# Reading a nanobody interface with a HEAT repeat protein

The target is a HEAT repeat-containing protein from Micromonospora, or possibly one domain of it: MQDPDPGLLATITAASSPRWSDRAKAGHDLARRAERDDIAELLLRLLLDEHDTAVTDATSHALLQRDDTHGVRLIAQAVAGANDEQLDHLYAALGQHLLPDGPTDRFITLCSQLIQDPNPTVRNGTQRLLTWIKPWAPSA

The starting binder is a nanobody (VHH): QLQLVESGGGLVQAGGSMRLSCAASRNSSNDFMGWHRQAPGKQRELVAKIAKGWIGYADSVKGRFTISRDNTKNTVYLQMNSLKVEDTAVYYCAASDMYENEVYWGQGTQVTVSS

The predicted pose of the binder on its target:
Amino acid sequence: MQDPDPGLLATITAASSPRWSDRAKAGHDLARRAERDDIAELLLRLLLDEHDTAVTDATSHALLQRDDTHGVRLIAQAVAGANDEQLDHLYAALGQHLLPDGPTDRFITLCSQLIQDPNPTVRNGTQRLLTWIKPWAPSA
Amino acid sequence: QLQLVESGGGLVQAGGSMRLSCAASRNSSNDFMGWHRQAPGKQRELVAKIAKGWIGYADSVKGRFTISRDNTKNTVYLQMNSLKVEDTAVYYCAASDMYENEVYWGQGTQVTVSS
Repeated sequence: MQDPDPGLLATITAASSPRWSDRAKAGHDLARRAERDDIAELLLRLLLDEHDTAVTDATSHALLQRDDTHGVRLIAQAVAGANDEQLDHLYAALGQHLLPDGPTDRFITLCSQLIQDPNPTVRNGTQRLLTWIKPWAPSA
Repeated sequence: QLQLVESGGGLVQAGGSMRLSCAASRNSSNDFMGWHRQAPGKQRELVAKIAKGWIGYADSVKGRFTISRDNTKNTVYLQMNSLKVEDTAVYYCAASDMYENEVYWGQGTQVTVSS
């Protein structure tokens, strides 16, 4: 079985494309590698894409589908650094992920693992997410 | 600062209906909003929630209660049908403001369901 390095390199290159659709596809495709620090850095830039929140949408959706701390960690960093338009899109993605009877308890559990993260931006974003979700979680 | 004012509570017989209103002091269309209730001696519990693009309900009220929003009036409604004595509680409106990272609560409105 051949190493998919050429495909990964093409996807990494697409993350900096002038076309928003290429960057959005890169965000979607790179999300499965979010545990790599170099890929996580690219994904954070795509979550906070300077030109088009469609890139934010695609990247955040894919990261949330991971259902793990690597995805939520990046969402927390993005929430801490986002402008108002980016926040609208990030919280819309969160709402779609957590639709009625979605995995709210799991999401809170993942956030609880991140409140002690060594990165203060992650801690700040995680606190924002917990403040947002707590009134809407099922009772104890 | 966001202020929330509930109204519409009162006394109703079991099987009856009642509509609660929650008026926000400013545009709340982007806020997560909803209703909680607290019966005497019990913990406050979520009843219904509404956000841009989705709605959710507690299992105990599904099919009987409907949440809706009128953004032109900055008001969220809770239509309560087929009321049961167990629905007796103070009902609180809540809102999460994602920009200010704050949660706001109303003062509550009493709903009493008599048999």

The site is mostly helical. On the target, it offers nonpolar surface at Tyr91, Leu99 and Trp132, charges at Asp84, Asp88 and Arg128, and a loop bearing Pro135 and Trp136. The starting binder surrounds that loop tryptophan with Phe32, His36, Leu46, Lys49, Ala94 and Ser96, while its Met98 and Tyr99 lie against target Asp88.

Numbering runs sequentially along each chain and follows no antibody scheme. The structures and binding effects, however believable, are computed rather than measured.

## 1. Phe32→Leu

What happens when the binder trades a CDR1 ring for a smaller, branched side chain?

Prediction: Phe32→Leu is expected to help binding. Leucine keeps the ring's contacts with target Trp132 and Trp136 and adds target Leu99, although binder Ser96 stops packing against the loop tryptophan. Leucine's shape probably suits this nonpolar patch better, and the change is kept.

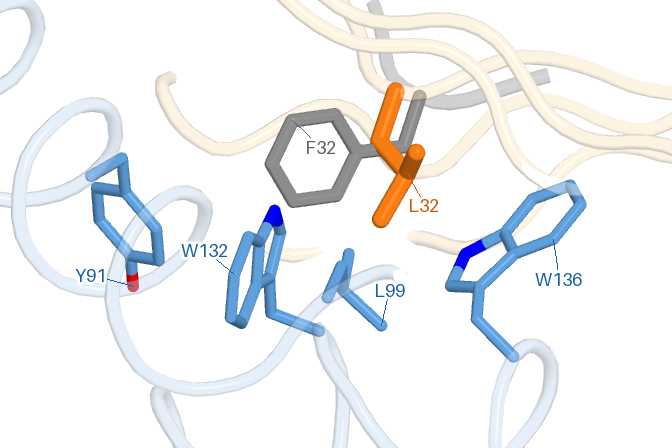
Phe32→Leu beside target Tyr91, Leu99, Trp132 and Trp136, with the old side chain gray, the new one orange and target residues blue. The close-ups each come from a single predicted structure, whose polar contacts are dashed; the description keeps to bonds found in a majority of the models.

## 2. Met98→Tyr + Glu102→Lys

How does CDR3 fare with an added ring and a reversed charge?

Prediction: Met98→Tyr + Glu102→Lys is predicted to boost binding greatly. Methionine rests on target Asp88 and Tyr91, with a backbone hydrogen bond to target Arg128. Tyrosine lacks that bond, but extends the packing to target Leu87 and Trp132 and hydrogen-bonds to the aspartate. Lys102 only grazes target Thr131, where glutamate has no lasting contact. Tyrosine seems the likelier contributor, though neither change is tested alone. Both carry forward.

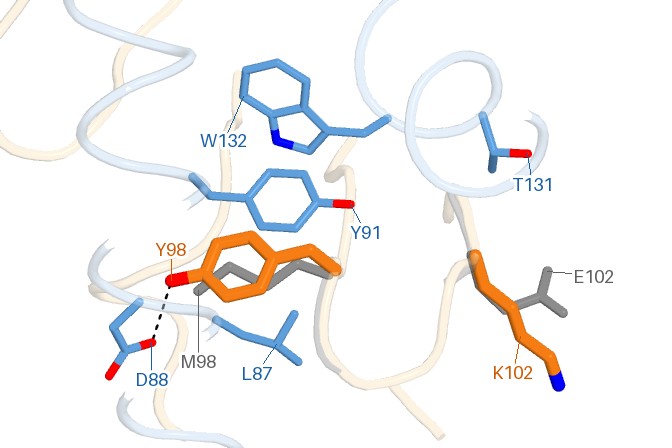
Met98→Tyr + Glu102→Lys with target Leu87, Asp88, Tyr91, Thr131 and Trp132.

## 3. Asn30→Asp + Gly34→Ala

What do an acid and an extra methyl group do in CDR1?

Prediction: Asn30→Asp + Gly34→Ala is expected to hurt. Asn30 merely brushes target Asp88, but aspartate puts a like charge beside it. Gly34 lightly touches target Trp136, whereas alanine presses on target Pro135. Binder His36 loses its packing on both, and binder Lys49 loses its hydrogen bond to the loop. Repulsion, crowding or both may be responsible, and the pair is dropped.

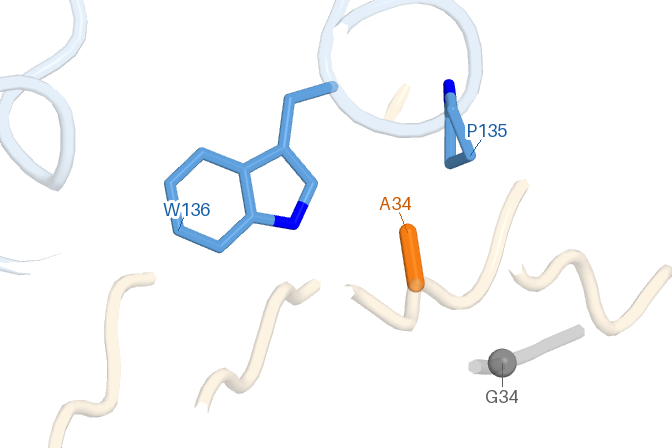
Gly34→Ala beside target Pro135 and Trp136.

## 4. Leu32→Phe

Now that CDR3 differs, what does restoring the original ring do?

Prediction: Leu32→Phe is predicted to diminish binding. Phenylalanine still meets both target tryptophans but exchanges target Leu99 for Ile133, and binder Tyr98 gains a backbone hydrogen bond to target Arg128. Despite that bond, the result agrees with the first mutant, so leucine stays.

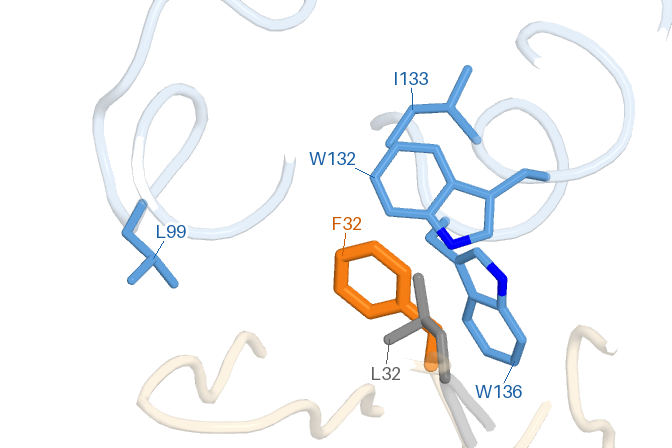
Leu32→Phe among target Leu99, Trp132, Ile133 and Trp136.

## 5. Leu32→Arg + Gly56→Glu

What follows if CDR1 and CDR2 each gain a charge?

Prediction: Leu32→Arg + Gly56→Glu is expected to hurt badly. In the best design so far, Leu32 sits among nonpolar side chains and Gly56 skims target Pro100. The mutant cannot be placed reliably on the target, so its contacts are unknown. The cost of burying charge is one plausible cause.

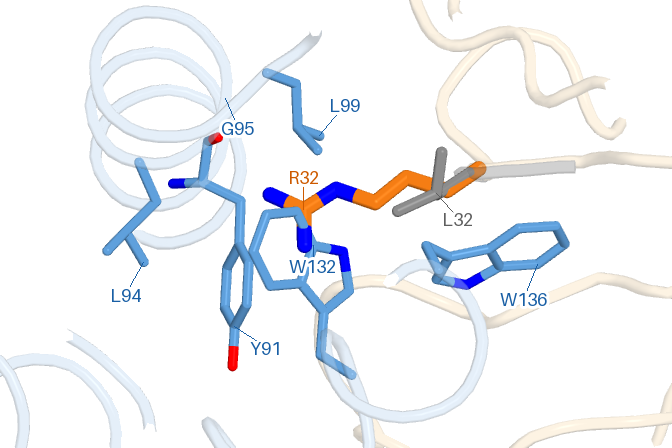
Leu32→Arg laid onto the earlier design's pose, near target Tyr91, Leu99, Trp132 and Trp136.

## 6. Leu32→Gln + Lys49→Gly

How do a polar amide and a deleted side chain affect the interface?

Prediction: A steep fall in binding is predicted for Leu32→Gln + Lys49→Gly. Glutamine keeps both target tryptophans but loses target Leu99. Lys49 packs against target Trp136 and hydrogen-bonds to its backbone, whereas glycine hardly reaches it. The binder shifts, and its Ala94 and Ser96 also lose contacts with that tryptophan. Either change could be loosening the pocket around it, and neither is kept.

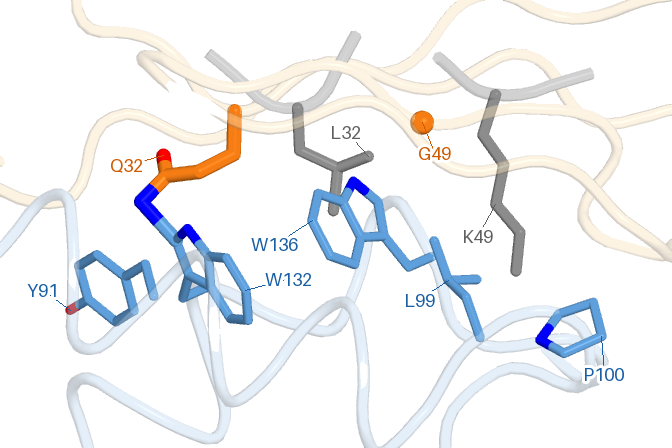
Leu32→Gln + Lys49→Gly with target Tyr91, Leu99, Pro100, Trp132 and Trp136.

## 7. Ala51→Phe + Lys102→Arg

What comes of a bulky ring in CDR2 and a different base in CDR3?

Prediction: Ala51→Phe + Lys102→Arg is predicted to boost binding. Alanine makes no steady contact, while phenylalanine reaches target Tyr91, Gly95, Leu99 and Trp132. Binder Lys52 and Trp54 gain packing nearby. Arginine, like lysine, just brushes target Thr131. Covering more nonpolar surface is the likely benefit, though the result belongs to the pair. This mutant becomes the best design so far.

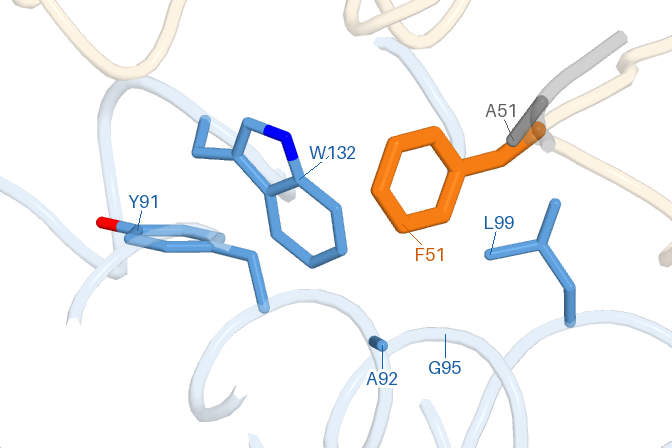
Ala51→Phe with target Tyr91, Ala92, Gly95, Leu99 and Trp132.

## 8. Leu32→Met

Does it matter whether this nonpolar side chain is branched?

Prediction: Leu32→Met is expected to leave binding about the same. With Phe51 now in the binder, leucine contacts just target Trp132 and Trp136. Methionine adds target Leu99, while binder Trp54 loses target Pro100. Similar size and greasiness probably make the two interchangeable, and leucine remains.

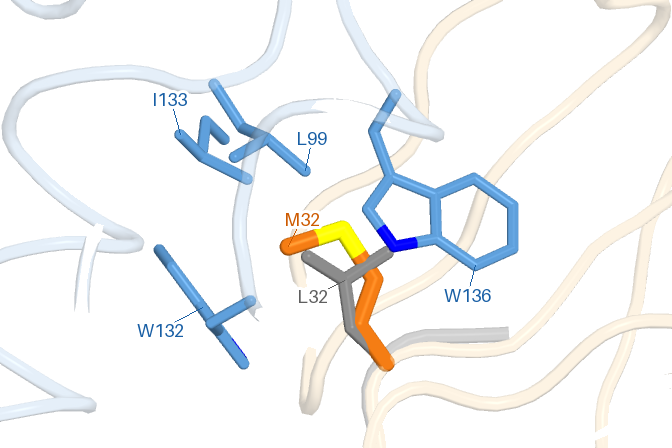
Leu32→Met among target Leu99, Trp132, Ile133 and Trp136.

## 9. Ala94→Tyr + Val103→Tyr

What if both ends of CDR3 carry tyrosine?

Prediction: Ala94→Tyr + Val103→Tyr is predicted to diminish binding sharply. Alanine lies against target Trp136, and valine against target Thr131 and Pro135. No trustworthy arrangement emerges for the mutant, so there are no new contacts to read. The rings may be too large for places that small side chains already fill.

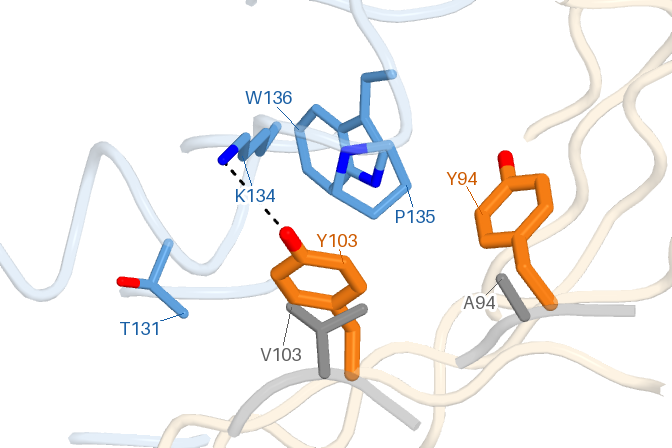
Ala94→Tyr + Val103→Tyr with target Thr131, Lys134, Pro135 and Trp136.

## 10. Asn101→Asp + Arg102→Glu

How does a more acidic CDR3 behave near target Arg128?

Prediction: Little difference is expected from Asn101→Asp + Arg102→Glu. Asparagine packs against target Arg128 and Thr131. Aspartate adds a salt bridge to the first but loses the second, and binder position 102 stays marginal. Exposed salt bridges often gain little over contact with water, which may apply here. The pair is not adopted.

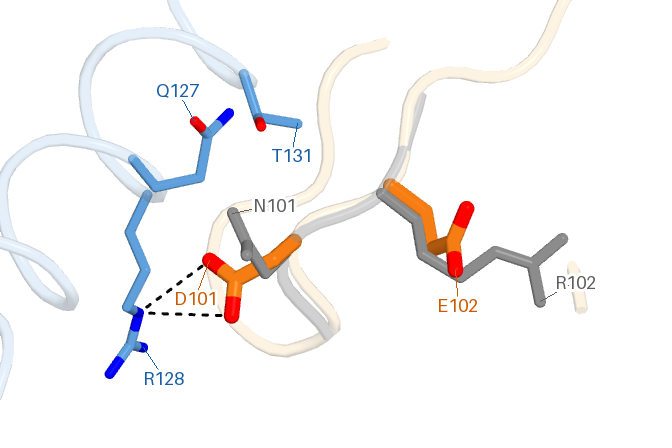
Asn101→Asp + Arg102→Glu near target Gln127, Arg128 and Thr131.

## 11. Lys49→Phe + Trp54→Phe

What do two more phenylalanines do in CDR2?

Prediction: Binding is predicted to hold level with Lys49→Phe + Trp54→Phe. Phe49 gives up lysine's hydrogen bond, but keeps target Leu99 and Trp136 and adds target Pro100. Phe54 retains target Gly95, Gln96 and Leu99 while releasing Ala92 and Pro100. A salt bridge from binder Lys62 to target Asp101 also goes. Gains may offset losses, and neither change is kept.

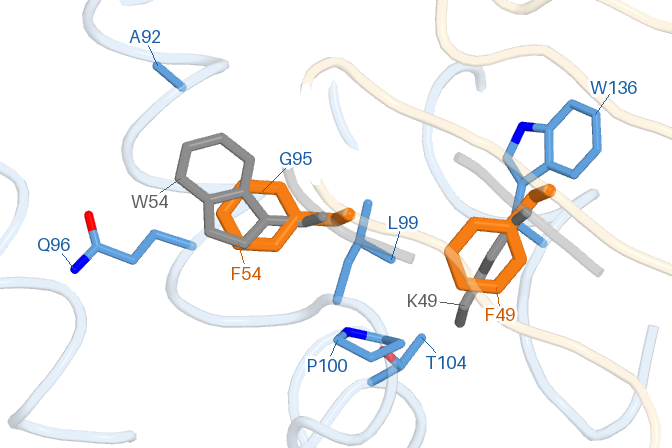
Lys49→Phe + Trp54→Phe with target Ala92, Gly95, Gln96, Leu99, Pro100 and Trp136.

## 12. Tyr98→Phe + Tyr99→Met

How much do these two CDR3 hydroxyl groups matter?

Prediction: Tyr98→Phe + Tyr99→Met is expected to be roughly neutral. Both hydrogen bonds to target Asp88 vanish, though binder Lys52 gains a salt bridge to it. Phe98 preserves tyrosine's packing, and Met99 still meets target Asp84. This suggests that the ring at 98 matters more than its hydroxyl. The tyrosines stay.

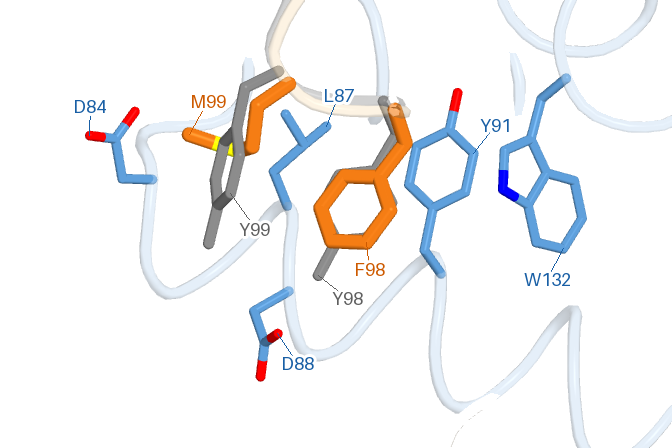
Tyr98→Phe + Tyr99→Met with target Asp84, Leu87, Asp88, Tyr91 and Trp132.

## 13. Leu32→Asp

What happens when an acid of similar shape replaces leucine?

Prediction: Leu32→Asp is expected to hurt severely. Aspartate leaves both target tryptophans, instead touching and hydrogen-bonding to target Tyr91. The binder shifts, gaining framework contacts with target Pro138 and Ser139, while its His36, Leu46 and Lys49 lose interactions with target Trp136. The nonpolar patch appears to reject this charge, and the new contacts do not compensate.

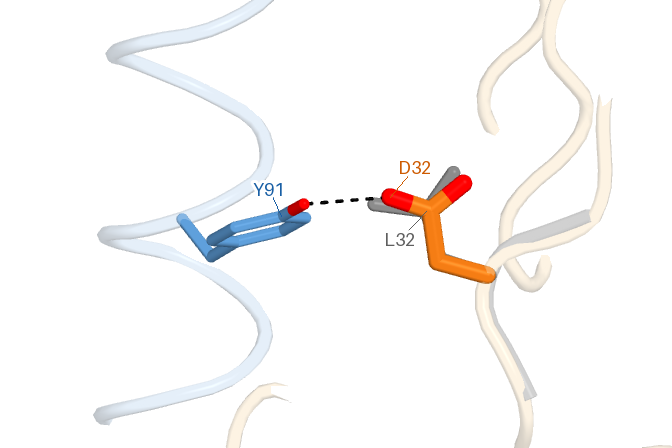
Leu32→Asp beside target Tyr91, with the old binder laid onto the new pose.

## 14. Trp54→Lys

How does a flexible, charged chain compare with CDR2's tryptophan?

Prediction: Trp54→Lys leaves predicted binding essentially unchanged. Tryptophan spreads over target Ala92, Gly95, Gln96, Leu99 and Pro100, of which lysine keeps only Gln96 and Leu99. Binder Lys62 also loses its salt bridge. The contacts do not readily explain this tolerance, and tryptophan is retained.

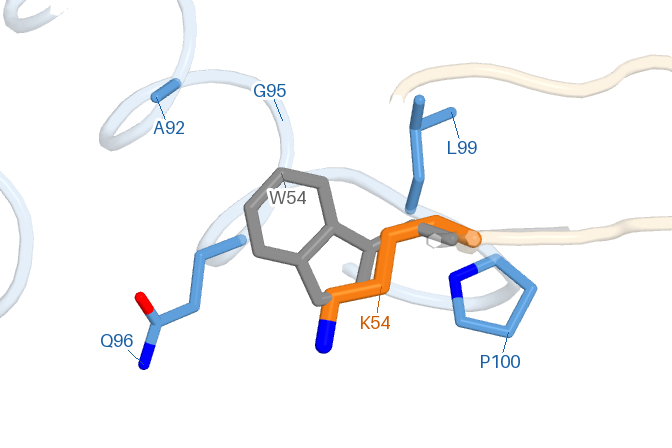
Trp54→Lys with target Ala92, Gly95, Gln96, Leu99 and Pro100.

## 15. Leu32→Trp + Tyr98→Val

What results from adding bulk in CDR1 while removing it from CDR3?

Prediction: Leu32→Trp + Tyr98→Val is predicted to diminish binding greatly. Trp32 adds target Gly95 and Leu99 to leucine's contacts, but binder Phe51 loses target Trp132. Valine keeps target Tyr91 and the backbone bond to target Arg128, yet gives up target Leu87, Asp88 and Trp132. Crowding at 32, a gap at 98 or both could explain the loss.

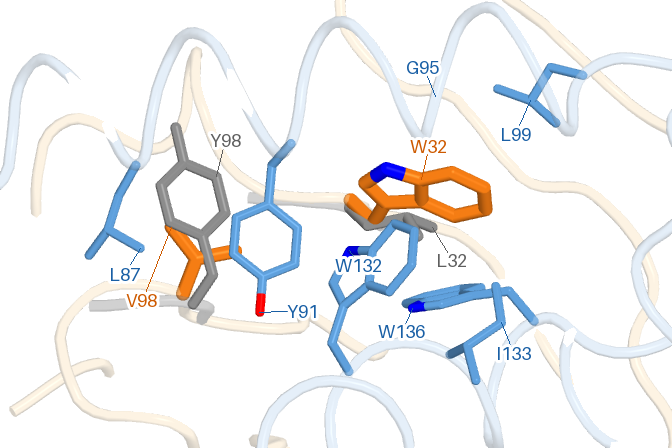
Leu32→Trp + Tyr98→Val with target Leu87, Tyr91, Gly95, Leu99, Trp132 and Trp136.

## 16. Gly34→Asp + Ile55→Met

What is the effect of changing two binder residues that scarcely meet the target?

Prediction: Gly34→Asp + Ile55→Met is expected to hurt a great deal. Methionine loses isoleucine's faint contacts with target Leu99 and Pro100. Aspartate grazes target Pro135 instead of Trp136, and binder His36 and Lys49 both lose their hydrogen bonds to that loop. The resemblance to the alanine mutant suggests little room at 34, though neither mutant isolates that position.

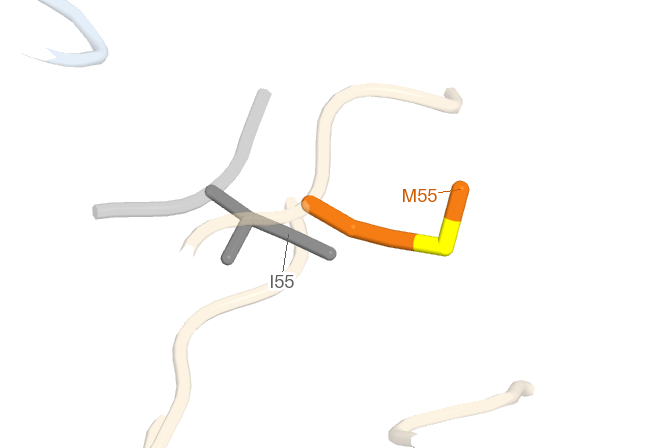
Ile55→Met, with no target residue close enough to be drawn.

## The best design and its lessons

The best design overall is mutant 7: QLQLVESGGGLVQAGGSMRLSCAASRNSSNDLMGWHRQAPGKQRELVAKIFKGWIGYADSVKGRFTISRDNTKNTVYLQMNSLKVEDTAVYYCAASDYYENRVYWGQGTQVTVSS

It differs from the start by Phe32→Leu + Ala51→Phe + Met98→Tyr + Glu102→Arg and is predicted to bind far better, with a confidently modelled interface.

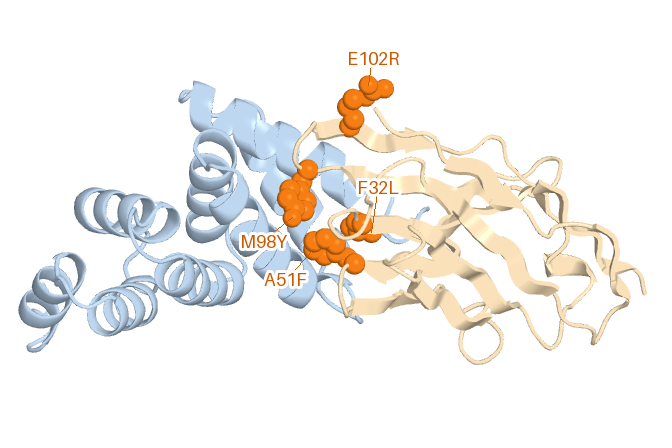
The final complex, with the target pale blue, the binder pale orange and side chains that differ from the start as orange spheres.

The predictions favor a binder that covers target Tyr91, Leu99, Trp132 and Trp136 with well-fitted nonpolar side chains. That means leucine or methionine at binder position 32 and, judging from paired changes, phenylalanine at 51 and tyrosine or phenylalanine at 98. They also favor preserving the pocket for the target's Pro135 and Trp136, formed by binder His36, Leu46, Ser96 and Val103, small Gly34 and Ala94, and lysine or phenylalanine at 49.

Binder positions 54, 99, 101 and 102 tolerate the alternatives tried, and an added salt bridge brings no clear predicted gain. At 32, avoid aspartate above all, and also phenylalanine. Paired changes further warn against arginine, glutamine or tryptophan there, added bulk at 34, 94 and 103, shrinking 49 or 98, and an acid beside target Asp88.